Designing a minibinder against a cupin type-2 domain-containing protein

The binder covers a largely hydrophobic face of beta strands, bordered by loops, on a cupin type-2 domain-containing protein from Alphaproteobacteria. Every structure and binding verdict here comes from computation, with no experiment behind it.

Target sequence: MTLSTGETLTPKEIQAGWQNGNIGTERVLDTDDMTIWHLRLDPGDTIAPHRHDRPYFWTVMTDGKGLSRFDDGREVAVTYKAGDTQHFPDLTPESGFVHDLTNNGNTPLIFVTVEFHSPVDHPVTSDATRHFDTIKNR

Starting binder, 75 residues: MSKFEKAKEKYRNIDLSDLSDEDIAELQSFSSPELILIILYNLLYQSGASDEQIEEIADAADEVLNSDEFRRNFQ

Predicted structure:
């Protein structure tokens, strides 16, 4: 069974997403080459719309289910198996996108997510270490 | 044991918020695939995953991390 919101990201959500480089809920480690994020969503939680405009990779640490809404109007449901790994090696600002992700399962959904960058393009922010946004509280 | 294997053990059960400047410098000396794996092991261990679950998840991720496609990010 797949849950669907039936709603696409609004223009305001997309605009906010392009200003939001937090691709996880906690920044674990930031190096010259990459930022490693921890992403934890309890059932019903949503990570707020955010941009992906650099090569990145994720590994899911749990079984679970997710629902993503993309800036192009797509809604994608995924069933995760712990260890599933996805890599986007060719992503650029030109081919980038905004999406959110809702845990529409009944157990915690947890990822390690890595964004790659160069020192010149490094999107380091000192305030990104503990960031969590959920739709459950709305 | 290799430098990498020793680091996997050393950092497996450490609170990453307590890393010293020396630890950070050591971690930065690893290739990005190695560093990602070290961090993945730590987070899995901290989450309470069993040794079997940790190895299964890490092995799956390692397969991607060692692919030619992945290595293009660091060339």
């Amino acid at each position: 069974m797949t849950l669907s919101t039936g709603e696409t990201l609004t223009p305001k959500e997309i605009q906010a997403g392009w200003q939001n480089g937090n691709i996880g809920t906690e920044r674990v480690l930031d190096t010259d080459d990459m930022t490693i994020w921890h992403l934890r969503l309890d059932p019903g939680d949503t990570i707020a719309p955010h941009r992906h405009d650099r090569p990145y990779f994720w590994t899911v640490m749990t079984d679970g289910k997710g629902l993503s809404r993309f800036d192009d109007g797509r809604e994608v449901a995924v069933t995760y198996k712990a260890g599933d790994t996805q890599h986007f090696p060719d992503l650029t600002p030109e081919s980038g996108f905004v999406h959110d992700l809702t845990n529409n399962g009944n157990t915690p959904l947890i990822f390690v997510t890595v964004e790659f960058h160069s020192p010149v393009d490094h999107p380091v922010t000192s305030d990104a270490t503990r960031h969590f946004d959920t739709i459950k509280n709305r | 044991m290799s430098k990498f294997e020793k680091a996997k053990e050393k950092y497996r059960n450490i609170d990453l918020s307590d890393l010293s400047d020396e630890d950070i410098a050591e971690l930065q000396s690893f290739s990005s695939p190695e560093l990602i794996l070290i961090i993945l092991y730590n987070l899995l261990y901290q989450s309470g995953a069993s040794d079997e679950q940790i190895e299964e998840i890490a092995d799956a991720a390692d397969e991607v991390l060692n692919s030619d496609e992945f290595r293009r990010n660091f060339q």

The binder meets this face mainly through its third and fourth helices and its tail. Each variant edits the baseline, the best design so far, and is compared with it. Edited residues always belong to the binder.

Variant 1 makes Ser47→Asp and Asp68→Pro. Ser47, on helix 3, grazes the target's Met61; Asp68, in the tail, has no steady contact. Do these edits make a better binder?

Prediction: Yes, they do, and this becomes the baseline. Asp47 hydrogen-bonds to the target's His38 and lies against Met61 and Ile110, while Pro68 stays clear. A carboxylate suits a histidine partner, though proline may also help by stiffening the tail.

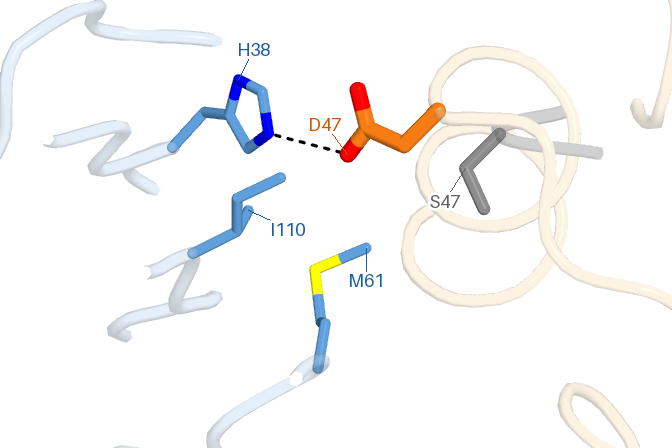
Ser47→Asp by the target's His38, Met61 and Ile110, with the old side chain gray, the new one orange and target residues blue. Dashes in these pictures mark polar contacts in a single prediction; the text follows the consensus of the predictions, so the two can differ.

Variant 2 makes Leu19→Glu, Leu65→Ala and Glu69→His. The old residues touch the target's Phe132, Phe57 and Pro89, respectively. True or false: these edits strengthen predicted binding.

Prediction: False; binding gets far weaker, and no reliable bound structure emerges. Giving up two leucines that cover aromatic rings is a plausible cause.

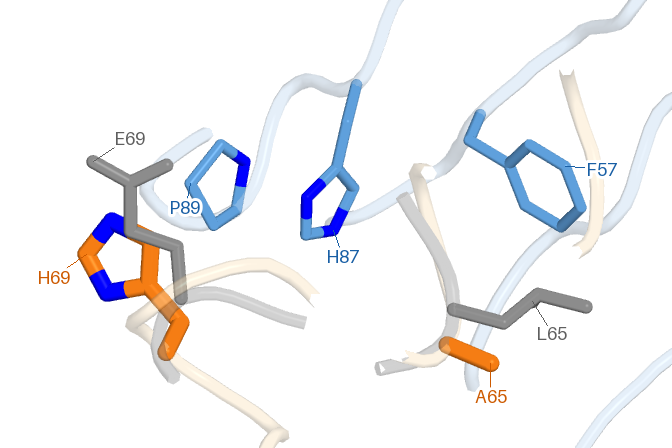
Glu69→His and Leu65→Ala, overlaid on the earlier pose, with the target's Phe57, His87 and Pro89.

Variant 3 makes Ser32→Thr and Leu43→Tyr on helix 3. Ser32 rests on the target's Met34, and Leu43 on its Val28 and Val112. Weaker or stronger?

Prediction: Much weaker, with no dependable placement on the target. Tyrosine may fit poorly in a space shaped for leucine, although threonine could share the blame.

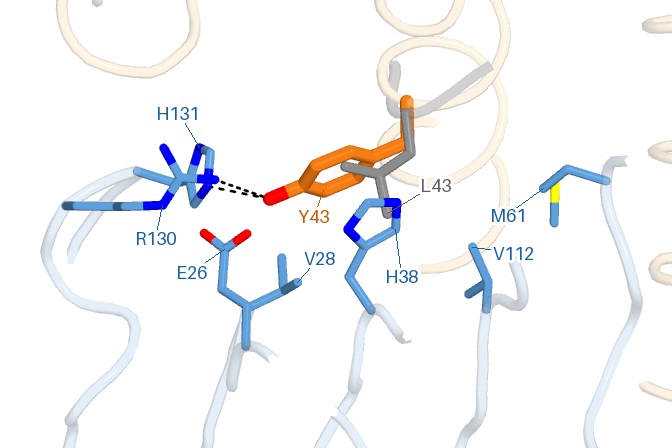
Leu43→Tyr among the target's Val28, His38, Met61 and Val112.

Variant 4 makes Ile57→Lys and Arg72→Asp. Ile57, on helix 4, sits against the target's Met61, Ala82 and Gly83; Arg72 forms a salt bridge with its Asp90. Is this a better binder?

Prediction: No, a far worse one, whose position is uncertain. Lysine probably spoils a close nonpolar fit, and aspartate would replace a charge attraction with repulsion.

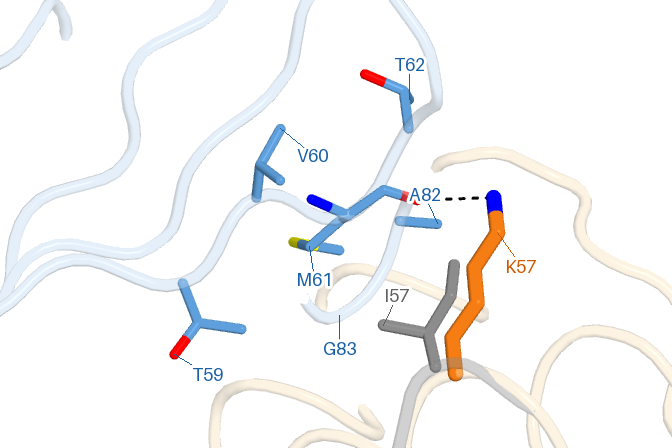
Ile57→Lys near the target's Met61, Ala82 and Gly83.

Variant 5 makes Leu16→Gln, Asp47→Tyr and Val64→Leu. Leu16 brushes the target's Val28, Asp47 bonds to its His38, and Val64 touches its Thr85 and His87. True or false: modelled binding improves.

Prediction: False; it falls sharply, leaving no trustworthy pose. Removing the carboxylate and enlarging two interface residues could each contribute.

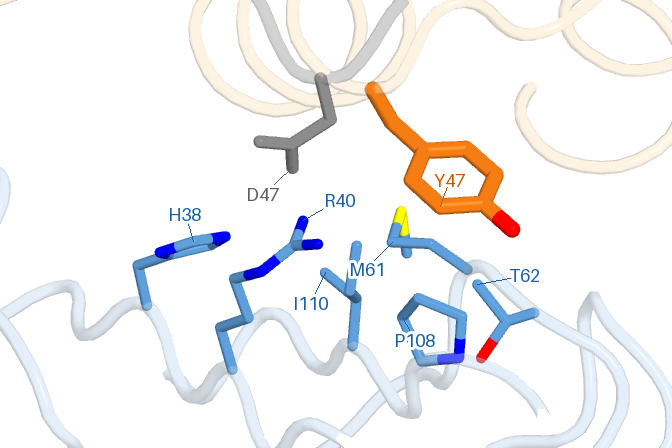
Asp47→Tyr near the target's His38, Met61 and Ile110.

Variant 6 makes Asp18→Glu, Ile24→Tyr and Gln53→Asp. Only Ile24, on helix 2, has a steady partner, the target's Phe132. Does the binder come out weaker or stronger?

Prediction: Stronger, and this is the new baseline. Tyr24 lies on the target's Leu29 and hydrogen-bonds to the backbone of Asp30; the other two remain out of contact. The binder shifts, bringing its Leu40 and Leu43 onto the target's Met61. Tyrosine's combination of ring and hydroxyl likely suits this edge.

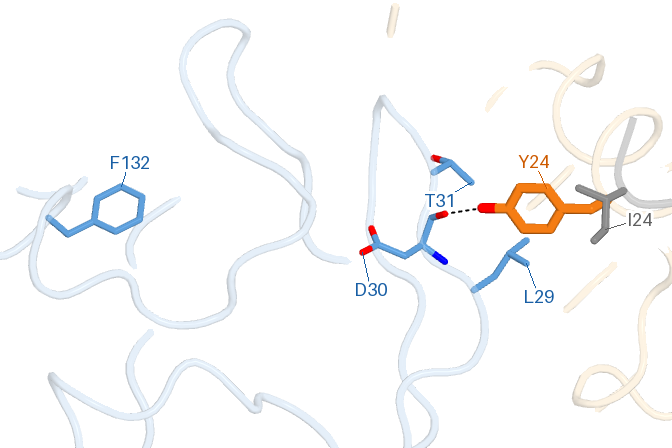
Ile24→Tyr beside the target's Leu29, Asp30 and Phe132.

Variant 7 makes Leu43→Val and Ile57→Tyr. Leu43 now touches the target's His38 and Met61, and Ile57 its Met61, Ala82 and Gly83. Do these edits improve the binder?

Prediction: No, they make it much worse, and it cannot be placed with confidence. Shrinking one residue and enlarging the other probably upsets the fit around the target's Met61.

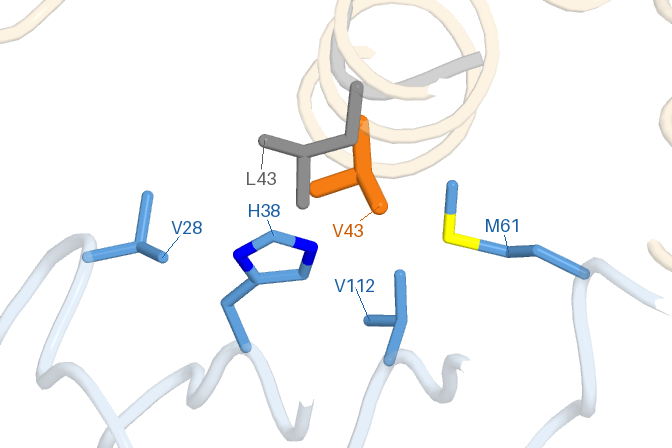
Leu43→Val, overlaid on the earlier pose, with the target's Val28, His38, Met61 and Val112.

Variant 8 makes Leu16→Val, Leu44→His and Val64→Ile. Leu16 contacts the target's Val28, Leu44 its Met61, and Val64 its Phe57 and Thr85. True or false: predicted binding gets stronger.

Prediction: False; it weakens greatly. On the target, Val16 hardly reaches Val28, His44 keeps Met61, and Ile64 meets Phe57 and His87. The binder moves and its Leu40 leaves the target's Thr59 and Met61, suggesting that the new shapes unseat helix 3.

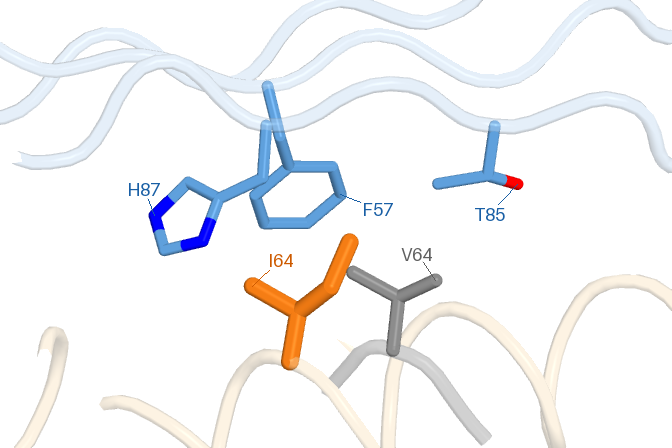
Val64→Ile against the target's Phe57, Thr85 and His87.

Variant 9 makes Leu35→Phe, Ile39→Val and Gln75→Tyr. On helix 3, Leu35 covers the target's Leu29 and Met34, and Ile39 its Leu29 and Ile36; Gln75 is free. Weaker or stronger?

Prediction: Far weaker. Phe35 adds the target's Thr31 and Ile36, but Val39 loses Leu29, and Tyr75 finds no partner. The binder's Leu40 again comes off the target's Thr59 and Met61, so the larger ring may gain its contacts by displacing the helix.

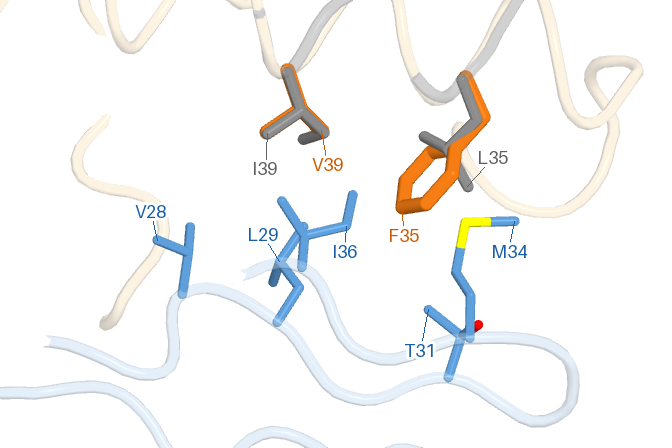
Leu35→Phe and Ile39→Val, with the old binder overlaid on the new pose, near the target's Leu29, Thr31, Met34 and Ile36.

Variant 10 makes Tyr24→Ile and Ser32→Ile. Tyr24 engages the target's Leu29 and Asp30, and Ser32 its Met34. Does this make a better binder?

Prediction: No, a worse one. Ile32 touches the target's Asp33 and Met34, Ile24 has no steady partner, and the binder's Leu40 and Leu43 slip off the target's Met61. This supports a role for tyrosine, though isoleucine beside a charged aspartate may also cost something.

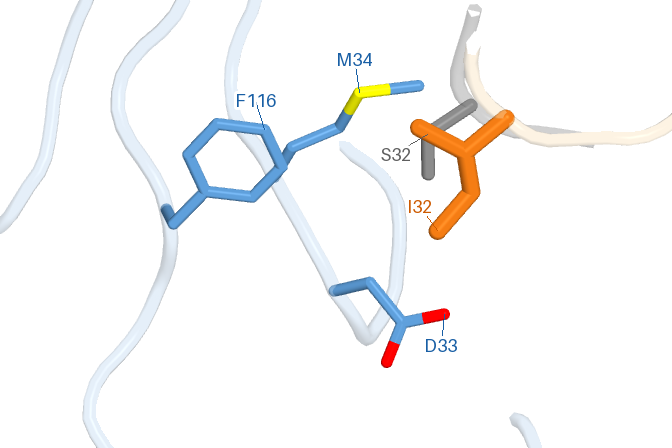
Ser32→Ile near the target's Asp33 and Met34.

Variant 11 makes Ala60→His and Ala61→Ser on helix 4. These alanines rest on the target's Gly83 and Thr59, respectively. True or false: the pair strengthens modelled binding.

Prediction: False; binding gets weaker. His60 hydrogen-bonds to the backbone of the target's Gly83, but Ser61 only skims Thr59, which the binder's Leu40 also loses. Poorer packing there seems to outweigh the new bond.

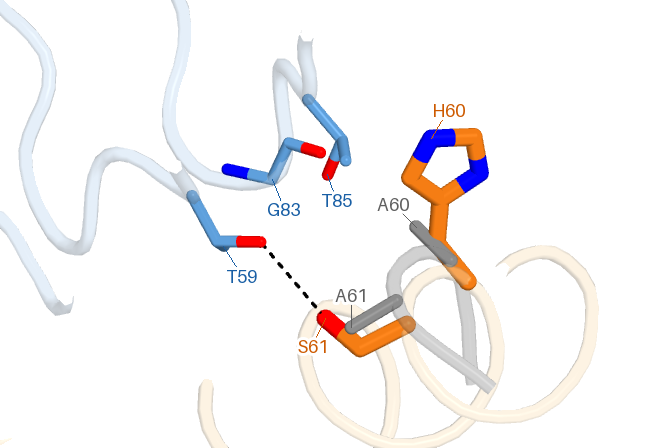
Ala60→His and Ala61→Ser, with the old binder overlaid on the new pose, near the target's Thr59, Gly83 and Thr85.

Variant 12 makes Leu19→Ile and Leu40→Met. Leu19 just reaches the target's Leu29, while Leu40 spans its Thr59, Met61 and Val112. Is the result weaker or stronger?

Prediction: Neither, so the baseline stays. Ile19 loses contact, and Met40 keeps the target's Thr59 and Val112 but not Met61. Flexible, nonpolar methionine appears to be a fair substitute for leucine.

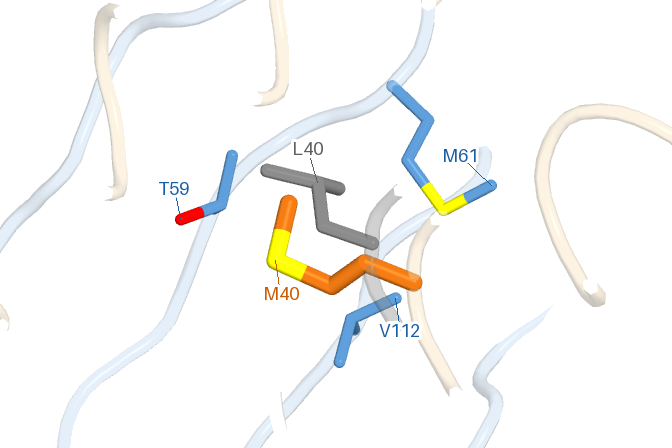
Leu40→Met with the target's Thr59, Met61 and Val112.

Variant 13 makes Leu44→Ala and Asn73→Phe. Leu44 leans on the target's Met61. In the tail, Asn73 touches the target's Pro55 and Phe116 and hydrogen-bonds to His87 and the Pro89 backbone. Do these edits give a better binder?

Prediction: Yes, and they are carried forward. Phe73 gives up the hydrogen bonds but stays against the target's Pro55 and Phe116, good partners for an aromatic ring. Ala44 scarcely reaches the target's Met61 and may let helix 3 settle: the binder shifts, and its Ser32 now bonds to the target's Asp33. Either edit could explain the gain.

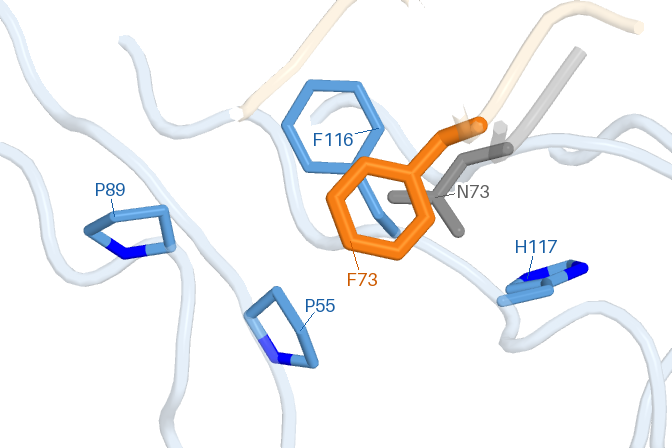
Asn73→Phe, with the old binder overlaid on the new pose, near the target's Pro55, Pro89 and Phe116.

Variant 14 makes Ile57→Tyr, Val64→Tyr and Phe70→Val. Ile57 touches the target's Met61, and Val64 its Phe57 and His87. Phe70 nestles among the target's Tyr56, Phe57, His87, Pro89 and Phe116. True or false: predicted binding improves.

Prediction: False; it drops steeply. Tyr57 hydrogen-bonds to the target's Met61 backbone and Tyr64 to its His87, but Val70 retains only His87. Emptying that aromatic pocket likely costs heavily, and the bulky tyrosines may contribute to a shift in pose.

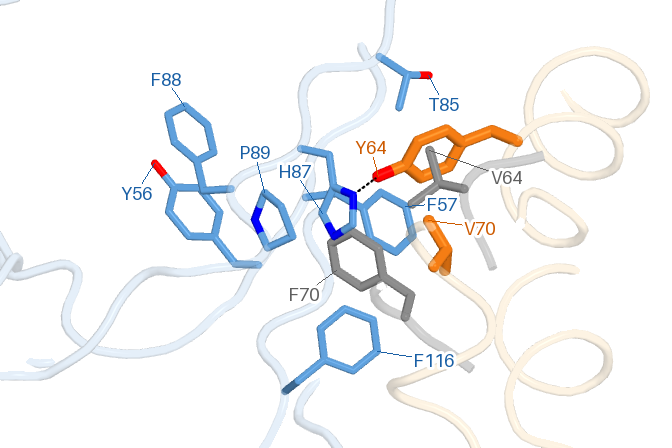
Phe70→Val and Val64→Tyr among the target's Tyr56, Phe57, His87, Pro89 and Phe116.

Variant 15 makes Ser32→Gln, Glu56→Lys and Ala60→Asn. Ser32 hydrogen-bonds to the target's Asp33 and Arg130. Glu56 grazes the target's Ala82, and Ala60 its Gly83 and Thr85. Weaker or stronger?

Prediction: Stronger, making this the baseline. Gln32 keeps the bond to the target's Asp33, Lys56 stays peripheral, and Asn60 hydrogen-bonds to the target's Gly83 backbone. Glycine leaves its backbone accessible, which probably suits a compact amide.

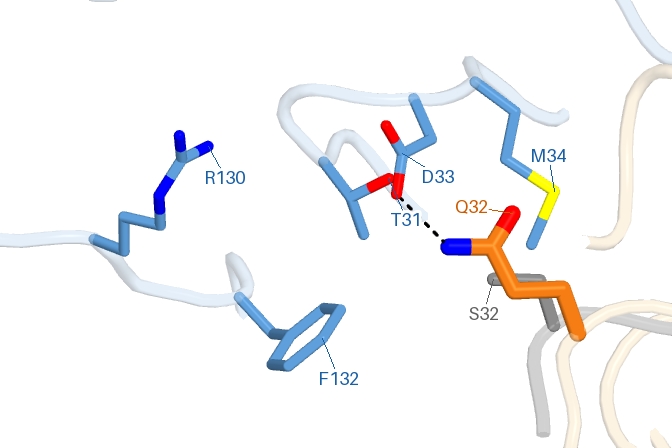
Ser32→Gln near the target's Asp33, Met34 and Arg130.

Variant 16 makes Asp53→Lys and Ile57→Leu. Asp53 now touches the target's Ala82, and Ile57 its Met61 and Gly83. Does this make the binder better?

Prediction: No, far worse. Both new residues keep those partners, so their own contacts do not explain the drop. The binder's Asp47 loses the target's His38 and Met61, and its Leu40 loses Thr59, hinting that the changed shape or charge disturbs helix 3.

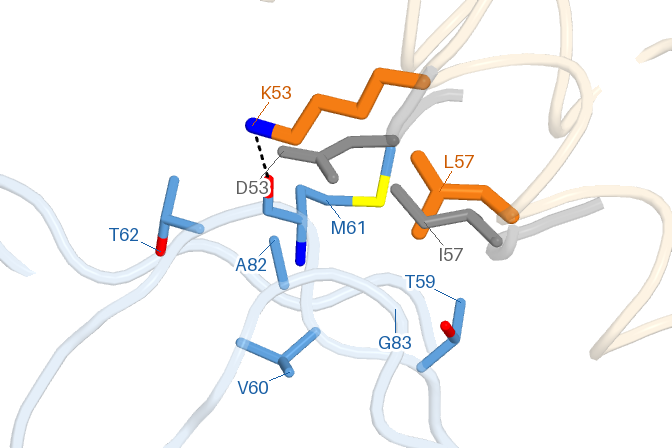
Ile57→Leu and Asp53→Lys near the target's Met61, Ala82 and Gly83.

Variant 17 makes Ala44→Thr and Leu65→Phe. Ala44 lightly brushes the target's Met61, and Leu65 rests on its Phe57. True or false: these edits strengthen computed binding.

Prediction: False; binding is much weaker. Thr44 presses on the target's Met61 and Phe65 stays on Phe57, but the binder moves, and its Leu40 and Asp47 lose contacts. The added bulk may prop it away from the strands.

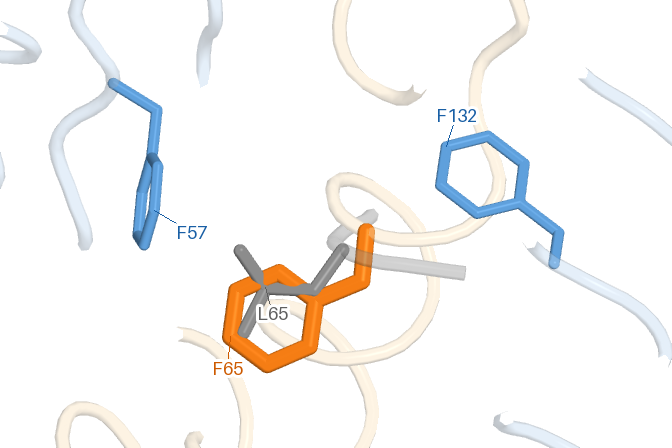
Leu65→Phe, with the old binder overlaid on the new pose, near the target's Phe57 and Phe132.

Variant 18 makes Leu37→Arg and Asn60→Ala. Leu37, on helix 3, has no steady target contact; Asn60 bonds to the target's Gly83 backbone. Is this binder weaker or stronger?

Prediction: Weaker. Arg37 finds no partner, and Ala60 merely skims the target's Gly83 and Thr85. The missing hydrogen bond is the likeliest reason, though arginine could act indirectly.

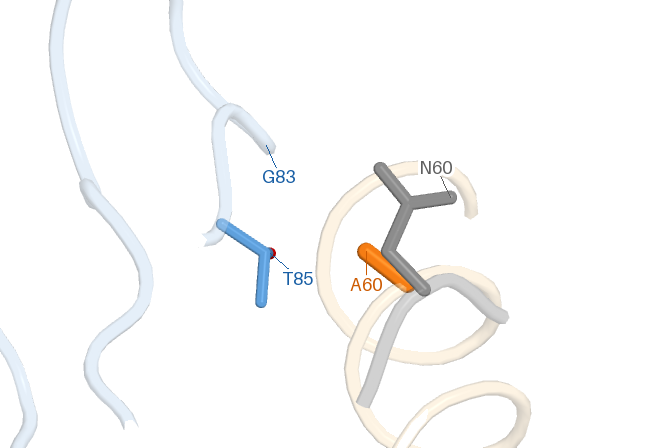
Asn60→Ala beside the target's Gly83 and Thr85.

The best design is variant 15, which accumulates the edits of variants 1, 6, 13 and 15. It is predicted to bind far better than the start, with a confidently modelled interface.

Final binder: MSKFEKAKEKYRNIDLSELSDEDYAELQSFSQPELILIILYNLAYQDGASDEDIEKIADNADEVLNSPEFRRFFQ

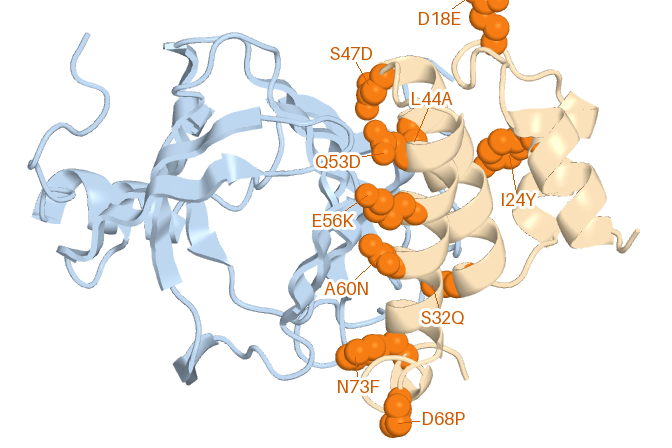
The final complex, with the target pale blue, the binder pale orange and side chains that differ from the start as orange spheres.

Because edits come in groups, individual preferences remain inferences. At the center, the predictions favor closely fitted aliphatic side chains. The binder's Leu35, Ile36, Ile39, Leu40 and Leu43 cover the target's strands around Leu29, Met34, Met61 and Val112, with methionine apparently tolerated at binder position 40 and alanine favored at 44. The binder's Ile57 meets the target's Met61, and its Ala61, Val64 and Leu65 surround the target's Phe57. In the tail, phenylalanines at 70, 73 and 74 suit the patch around the target's Phe116.

Around the rim, the predictions favor polar partners: the binder's Asp47 for the target's His38, Gln32 for Asp33, Asn60 for the Gly83 backbone and Arg72 for Asp90. The binder's Tyr24 ends up bonding to the backbone of the target's Phe132.

They argue against reshaping binder positions 43, 57, 64 and 65, since every variant that does so is predicted to be far worse, and against shrinking Phe70. An extra contact or hydrogen bond does not appear worth lifting helix 3 off the target's Thr59 and Met61.